Substitutions in a minibinder against an Acinetobacter glyoxalase

The target was a glyoxalase from Acinetobacter, with the sequence: MSKDLGPICQNGYIVKDIEKAMNEWIALGVGPWFYVENAILDNFKYKGQPHNIEMKVALANSGDVQIELIQQTNDAPSMYQDFLKSGREGFQHVAYWTEDYDAAYQYLQDKGYDVVHEGQIGGPQGRMAYFDSEYAIGIALEISELAGSKKQIFDYIKKASVGWNGSKPIRKL

The starting binder had the sequence: SEARQEMRILFNMMNYMIEDGELDEIDKELFRKILKMFLELQKKYGPNEEFTEEQIEKLIKAAE

Here is the predicted structure of the unmutated complex.
């Protein structure tokens, strides 16, 4: 069980208009949304090369699963741009949250998946990586380090969704 | 700028938690430690134009 990734925690969507996408999910009763208009990723690499990616990110829970919307706002090379250039929009990745990032990373490499994205959000313990699993299982896999304030933030996002009455549907961060 | 992004996100999240009454169910000591770390980073790397040391100290007090 040491290589078990646990449950899928997040479904990630690549969108061309994040505010429209949030409103469509709100109409289905999913919210409230926590919205970062300019998300910065430290040490971002795409296929091993550093790039400056710029994006909007929105998060809301639907039960135990977090819905992530991503709109890239610049032309930096990325998996998100590859997805859009292939004529696709929408469901692009699932994420596992892990307290043992190195083990999860090695587990996916041992299964033969290559790392395509990697970087950090909020310092050295905010690591994330995307793997090129689509050819095998139909979707990209992400692992994300769950530590410190990130856990508390994600726990609150989920709690805010429980019994949500539609008030303050978009909450800027 | 990445430290500034994290401080902004934490600041806004704590305000939403306070408005909802959820901060009392959150580990206040963890948030206070994190905010104190951000205060030290601000002193080391210079002032954050988005919020002041006084605003950070107010949140630390609210998390006590």
């Amino acid at each position: 069980m040491s290589k078990d990734l646990g449950p899928i925690c997040q479904n990630g969507y690549i969108v061309k208009d994040i505010e429209k996408a949030m409103n469509e999910w709100i109409a289905l009763g999913v919210g409230p949304w926590f919205y970062v208009e300019n998300a910065i990723l430290d040490n971002f690499k795409y296929k091993g090369q550093p790039h400056n990616i710029e994006m909007k990110v929105a998060l809301a829970n639907s039960g135990d699963v977090q819905i992530e919307l991503i709109q890239q706002t610049n032309d930096a090379p990325s998996m998100y741009q590859d997805f859009l250039k292939s004529g696709r929009e929408g469901f692009q990745h699932v994420a596992y949250w892990t307290e043992d990032y190195d083990a999860a990373y090695q587990y996916l490499q041992d299964k033969g998946y290559d790392v395509v994205h990697e970087g950090q959000i909020g310092g050295p313990q905010g690591r994330m990586a995307y793997f090129d699993s689509e050819y095998a299982i139909g979707i990209a896999l992400e692992i994300s380090e769950l530590a410190g304030s990130k856990k508390q933030i994600f726990d609150y996002i989920k709690k805010a969704s429980v019994g949500w009455n539609g008030s303050k549907p978009i909450r800027k961060l | 700028s990445e430290a500034r992004q994290e401080m902004r996100i934490l600041f806004n999240m704590m305000n939403y938690m306070i408005e909802d009454g959820e901060l009392d169910e959150i580990d206040k000591e963890l948030f206070r430690k994190i905010l104190k770390m951000f205060l030290e980073l601000q002193k080391k790397y210079g002032p954050n134009e988005e919020f002041t040391e006084e605003q950070i100290e107010k949140l630390i007090k609210a998390a006590e």

All structures, and all gains, losses and ties in binding, were computed rather than measured.

1. L30I changed a leucine in the binder's second helix that lay against target Q152. The model expected binding to rise sharply over the starting design, and the variant became the template. I30 only grazed target Q152, D155 and Y156, but contacts changed elsewhere. Binder E6 gained a hydrogen bond to target S149, while target K159 gained a salt bridge with binder D24 and packing from binder D27. Binder R8 left target L173, and binder Y16 lost its packing on target F34 and its backbone hydrogen bond to target Y156. The benefit probably came from a reseating of the binder more than from the isoleucine's own contacts.

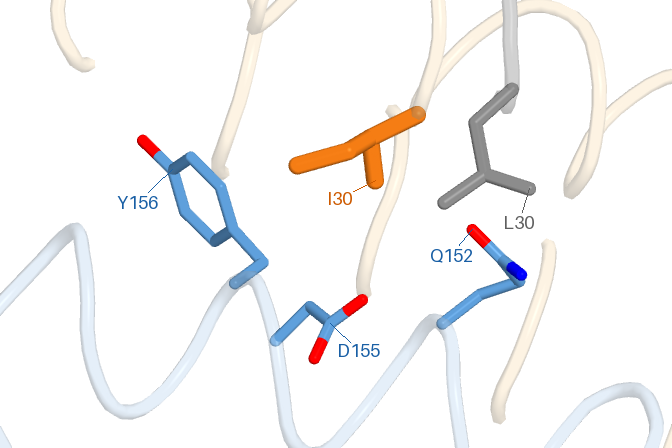
L30I beside target Q152, D155 and Y156, with the old binder laid onto the new pose, the old side chain gray, the new one orange and target residues blue. Only one of the repeated predictions is pictured each time, with dashes for its possible hydrogen bonds; some don't hold up in repeat predictions, and the text doesn't count them.

2. D20S replaced an aspartate in the binder's first helix that hydrogen-bonded to target Y156 and formed salt bridges with target K168 and R171. Predicted affinity decreased relative to the template. S20 merely brushed Y156, although binder I26 gained contact with target K159. A short, neutral serine presumably could not stand in for a carboxylate next to these basic side chains.

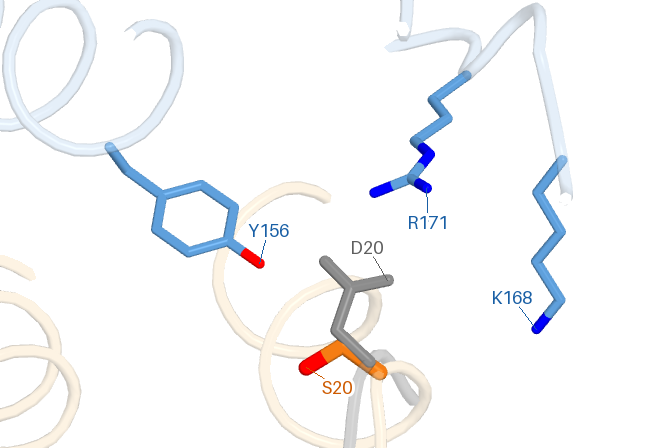
D20S with target Y156, K168 and R171.

3. M17V shortened a first-helix methionine that rested on target Y156. The substitution was expected to weaken binding and was not kept. V17 still touched Y156, and binder I26 gained contact with target K159, so the contacts did not explain the loss. A short, beta-branched side chain may have fitted the aromatic ring less well than flexible methionine.

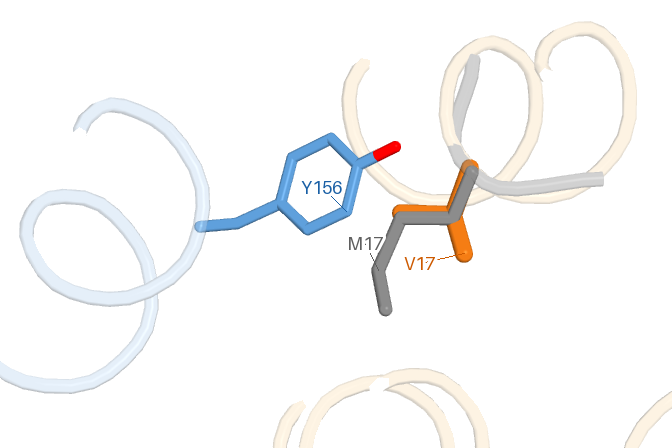
M17V with target Y156.

4. D20L put a hydrophobic residue of similar shape in place of the aspartate that bonded to target Y156, K168 and R171. Computed binding strength was lower than for the template. L20 made only glancing contact with K168 and R171, while binder E6 added packing on target S149. Since leucine roughly preserved the shape, the missing charge and hydrogen bond were the likely cause.

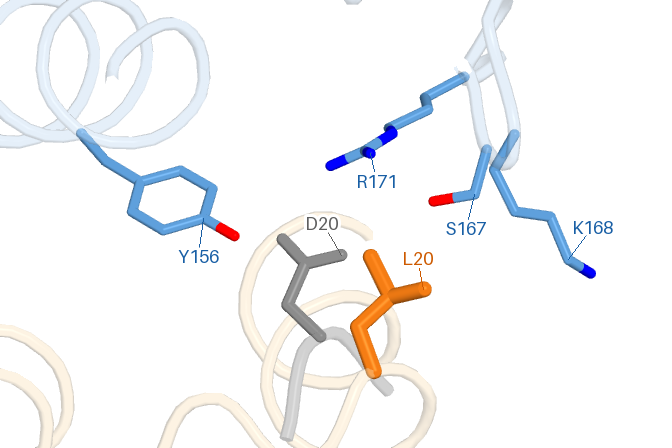
D20L with target Y156, S167, K168 and R171.

5. I34H introduced a polar ring in the binder's second helix, where isoleucine had packed against target Q152. Relative to the template, the modelled interaction became weaker. H34 still met Q152 and binder E6 added packing on target S149, but the salt bridge between binder D24 and target K159 disappeared. That loss may have contributed, as may a poorer fit of the rigid imidazole against the target helix.

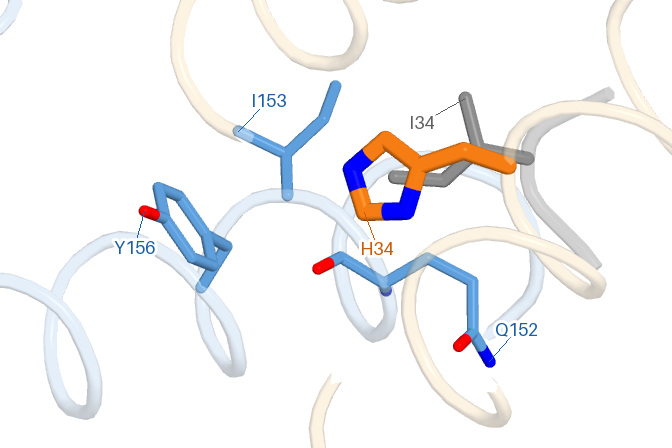
I34H with target Q152, I153 and Y156.

6. D27W replaced a second-helix aspartate that lay against target K159 and formed a salt bridge with it. With this substitution, the target was predicted to be held far more weakly. W27 packed instead on target Q152 and I153. Binder D24 also lost its bridge to K159, and binder K33 and M37's neighbor I34 came away from Q152. New contacts, including a bridge from binder E22 to K159, did not compensate. The bulky indole probably disturbed the seating of the second helix as well as removing a useful charge.

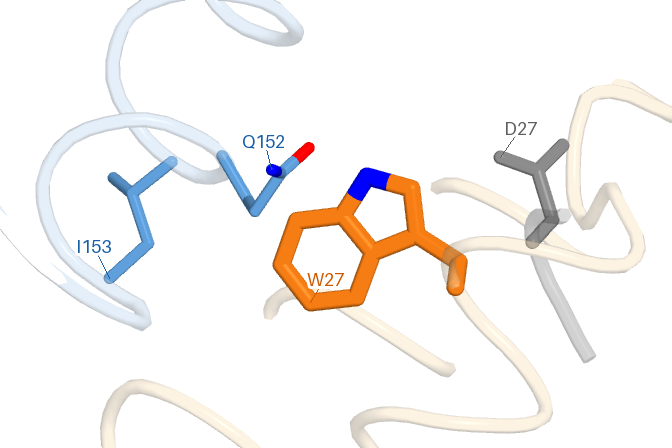
D27W with target Q152 and I153, the old binder laid onto the new pose.

7. Q5F replaced a first-helix glutamine that touched target I40 and hydrogen-bonded to its backbone. The model expected binding to hold, and the template kept Q5. F5 gave up the hydrogen bond but spread across target V36, A39, I40 and I121. Broader hydrophobic packing appeared to balance the lost polar interaction.

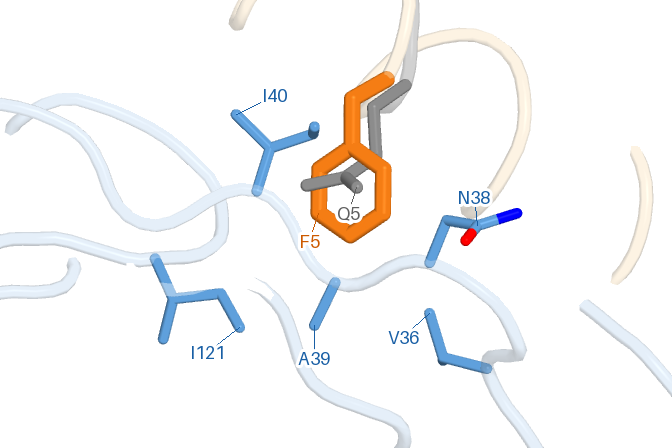
Q5F with target V36, N38, A39, I40 and I121.

8. E6W placed a tryptophan where a first-helix glutamate hydrogen-bonded to target S149. It was expected to leave binding as it was and was not adopted. W6 also hydrogen-bonded to S149 and lay against target I121, G122, S149, K150 and I153. Binder M13 reached target I157, while binder M37 left target G148. The contacts did not make clear why the larger footprint brought no net gain.

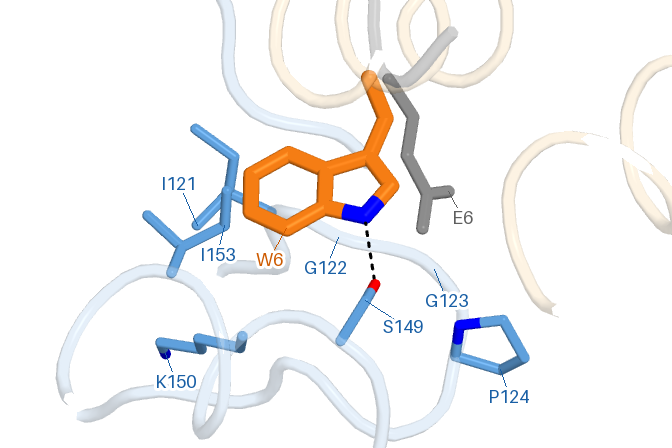
E6W with target I121, G122, S149, K150, I153 and nearby residues.

9. I34M exchanged the binder isoleucine resting on target Q152 for a longer, unbranched side chain. Predicted binding strength was higher than for the template, and this variant, carrying L30I+I34M, became the new template. M34 touched both Q152 and target I153. Binder E6 added packing on target S149 and binder M13 on target I157, while binder L10 left I153. Being flexible and nonpolar, methionine probably settled against the target helix better than either isoleucine or histidine.

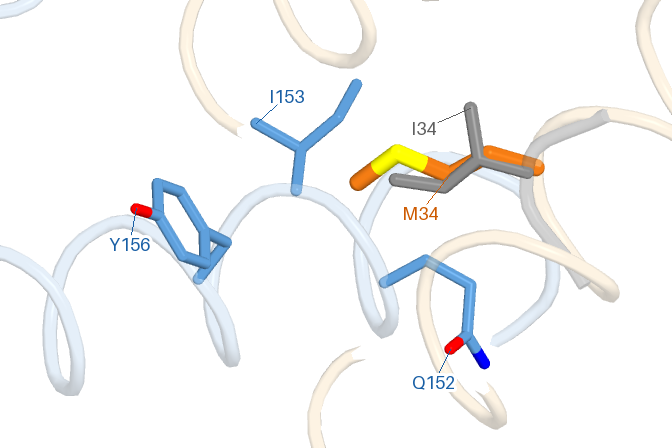
I34M with target Q152, I153 and Y156.

10. D20H replaced the aspartate that, in the new template, hydrogen-bonded to target Y156 and formed a salt bridge with target R171. The modelled interaction became much weaker. H20 only skimmed target Y156, S167, K168 and R171, and binder Y16 lost its packing on target L173. Added contacts from binder E6, L10 and I30 did not make up for this. As with serine and leucine, loss of the carboxylate was the likely problem, though the contacts did not fully explain the size of the drop.

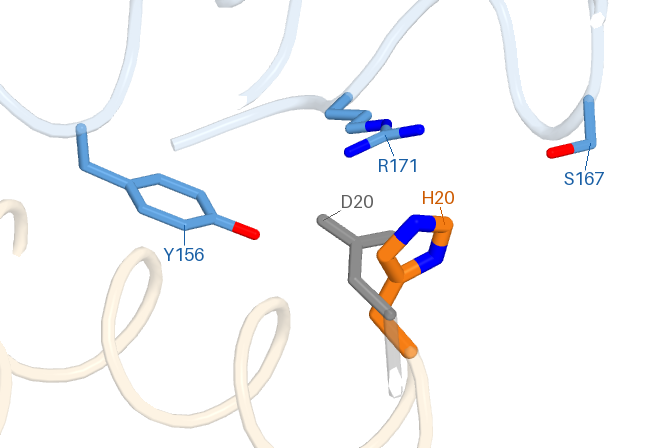
D20H with target Y156, S167 and R171.

11. M17F put an aromatic ring in place of the methionine lying on target Y156. The variant was predicted to hold the target more weakly than the template did. F17 kept the Y156 contact, and binder L10 and Y16 gained interactions, but binder D24 lost its bridge to target K159 and binder M34 left target I153. The rigid ring may have shifted the neighboring interface. Together with M17V, this suggested that the position needed methionine's shape as well as its hydrophobicity.

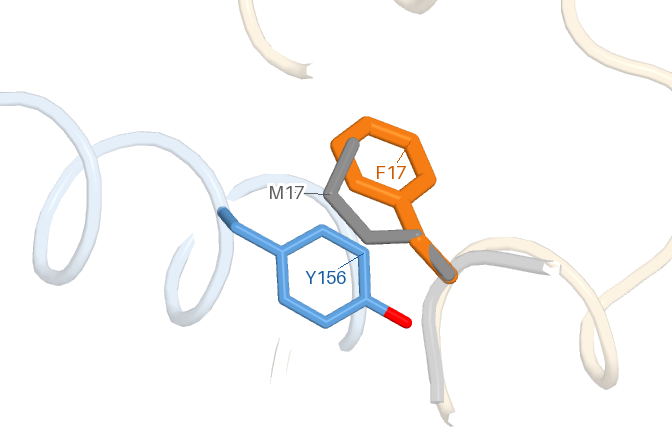
M17F with target Y156.

12. I26Q introduced a polar side chain at a second-helix position that only grazed target K159. For this substitution, the model expected binding to stay level, and the template was retained. Q26 was just as peripheral, and the loss of a hydrogen bond from binder E2 to the backbone of target G123 had no evident cost. The position probably lay too near the edge of the interface for the swap to matter.

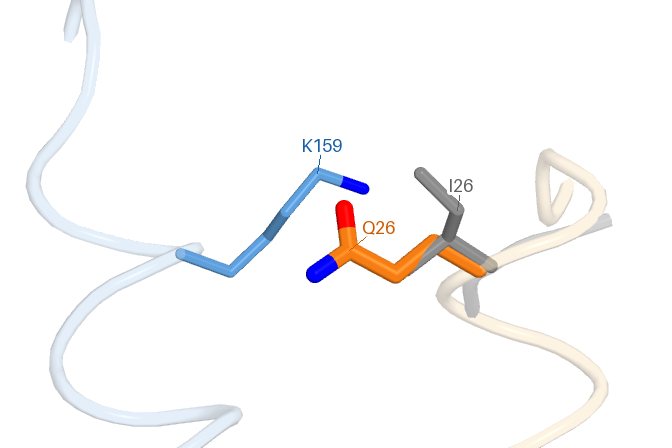
I26Q with target K159.

13. E19D shortened a first-helix glutamate that formed a salt bridge with target K168. Computed affinity was maintained, and the template kept E19. D19 retained the charge but scarcely reached K168, and the bridge was lost. This pairing probably contributed little, as is common for salt bridges between flexible surface side chains.

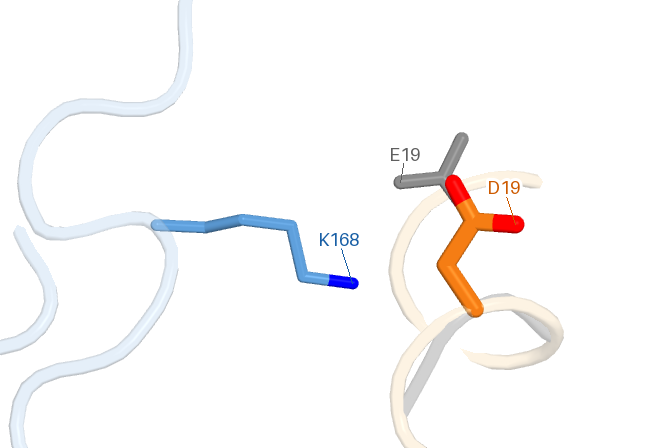
E19D with target K168.

14. I9V trimmed a first-helix isoleucine that sat against target I153 and L173. It was expected to leave binding unchanged and was not carried forward. V9 kept both partners, although binder M13 lost contact with target I157. The smaller side chain apparently still covered this hydrophobic patch adequately.

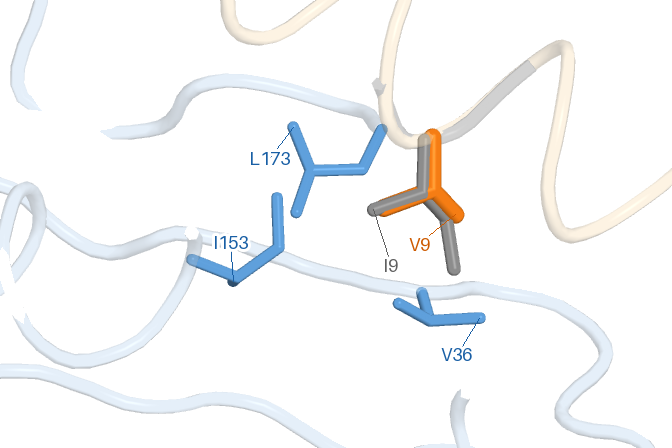
I9V with target V36, I153 and L173.

15. E2Q neutralized a first-helix glutamate that lay against the like-charged target D42 and hydrogen-bonded to the backbone of target G123. Predicted binding strength was level with the template, which stayed in place. Q2 packed on target I40 and D42 and hydrogen-bonded to the backbone of target I40 and Q120. Binder Q5 gained a hydrogen bond to the backbone of target N38, while binder D27 lost its packing on target K159. Any relief of repulsion was probably small or offset by the lost contacts.

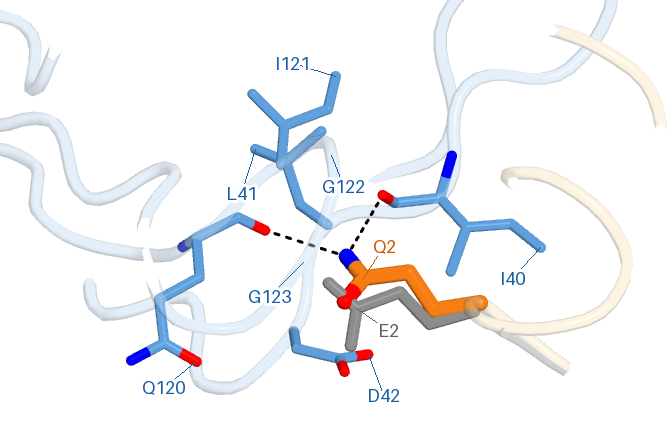
E2Q with target I40, D42, Q120, G123 and nearby residues.

16. D20W put a large aromatic residue in place of the aspartate bonded to target Y156 and R171. Relative to the template, the computed interaction was weaker. W20 lay along target K168 and R171 without the hydrogen bond or salt bridge. Binder L10 and I30 gained packing, and binder M13 left target I157. Consistent with the other substitutions at this position, nonpolar contact seemed unable to replace the carboxylate.

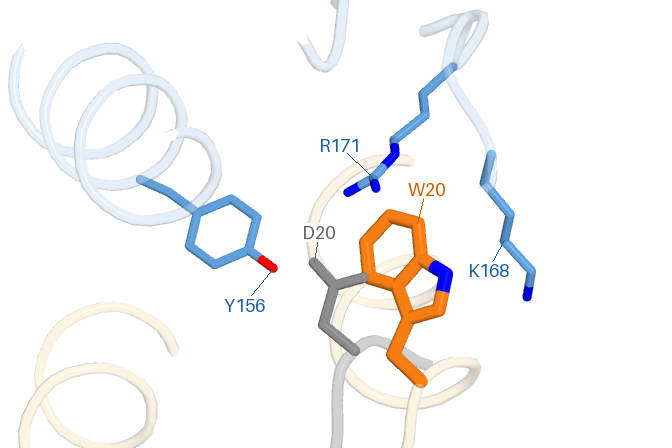
D20W with target Y156, K168 and R171.

17. Y16F removed the hydroxyl from a first-helix tyrosine that packed against target R171 and L173 and hydrogen-bonded to the backbone of target K172. The target was predicted to be held equally tightly, and the template kept Y16. F16 preserved the packing but not the hydrogen bond, and binder M13 lost contact with target I157. The ring therefore seemed to matter more than its hydroxyl.

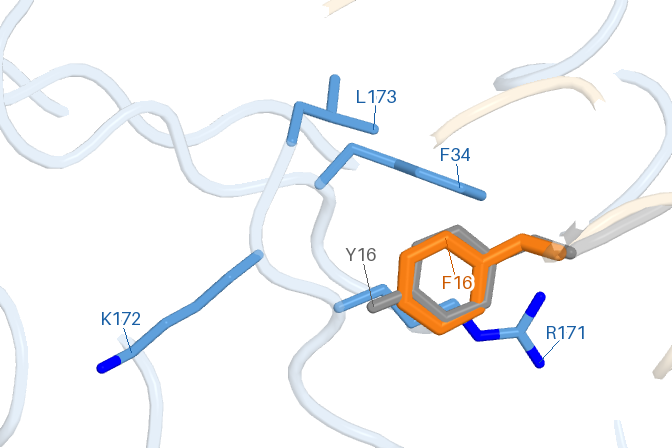
Y16F with target F34, R171, K172 and L173.

The best design overall was L30I+I34M, which had a confidently modelled interface and was predicted to bind far better than the starting design. Its sequence was: SEARQEMRILFNMMNYMIEDGELDEIDKEIFRKMLKMFLELQKKYGPNEEFTEEQIEKLIKAAE

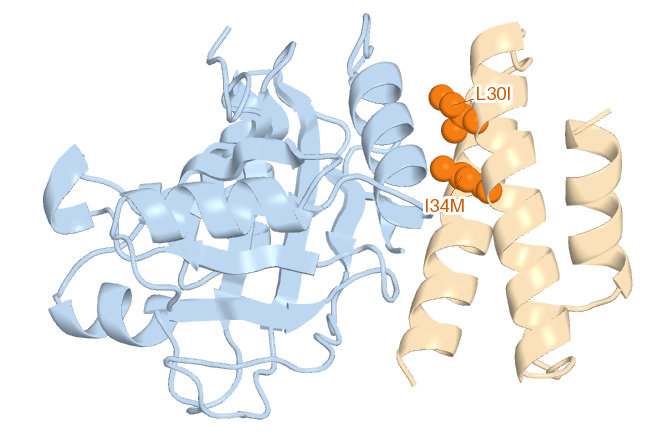
The whole final complex, with the target pale blue, the binder pale orange and the side chains changed by L30I+I34M as orange spheres.

Taken together, the predictions favored a binder that covered target I153, Y156 and L173 with nonpolar side chains and met the nearby basic residues with acidic ones. In the binder's first helix, I9, M13, Y16 and M17 supplied the packing. Valine served equally at position 9 and phenylalanine at 16, whereas position 17 favored methionine over both valine and phenylalanine. The clearest preference was for aspartate at binder position 20, facing target Y156 and R171, where serine, leucine, histidine and tryptophan all lowered predicted binding.

In the binder's second helix, the predictions favored isoleucine at 30, probably for its effect on the overall pose, and flexible, nonpolar methionine at 34 against target Q152 and I153. They disfavored histidine at 34 and especially tryptophan at 27, both of which disrupted the pairing of target K159 with the acidic patch formed by binder D24 and D27. Binder positions 2, 5, 6, 19 and 26 tolerated the substitutions tried without benefit, and enlarging the contact surface with a bulky aromatic residue never improved predicted binding.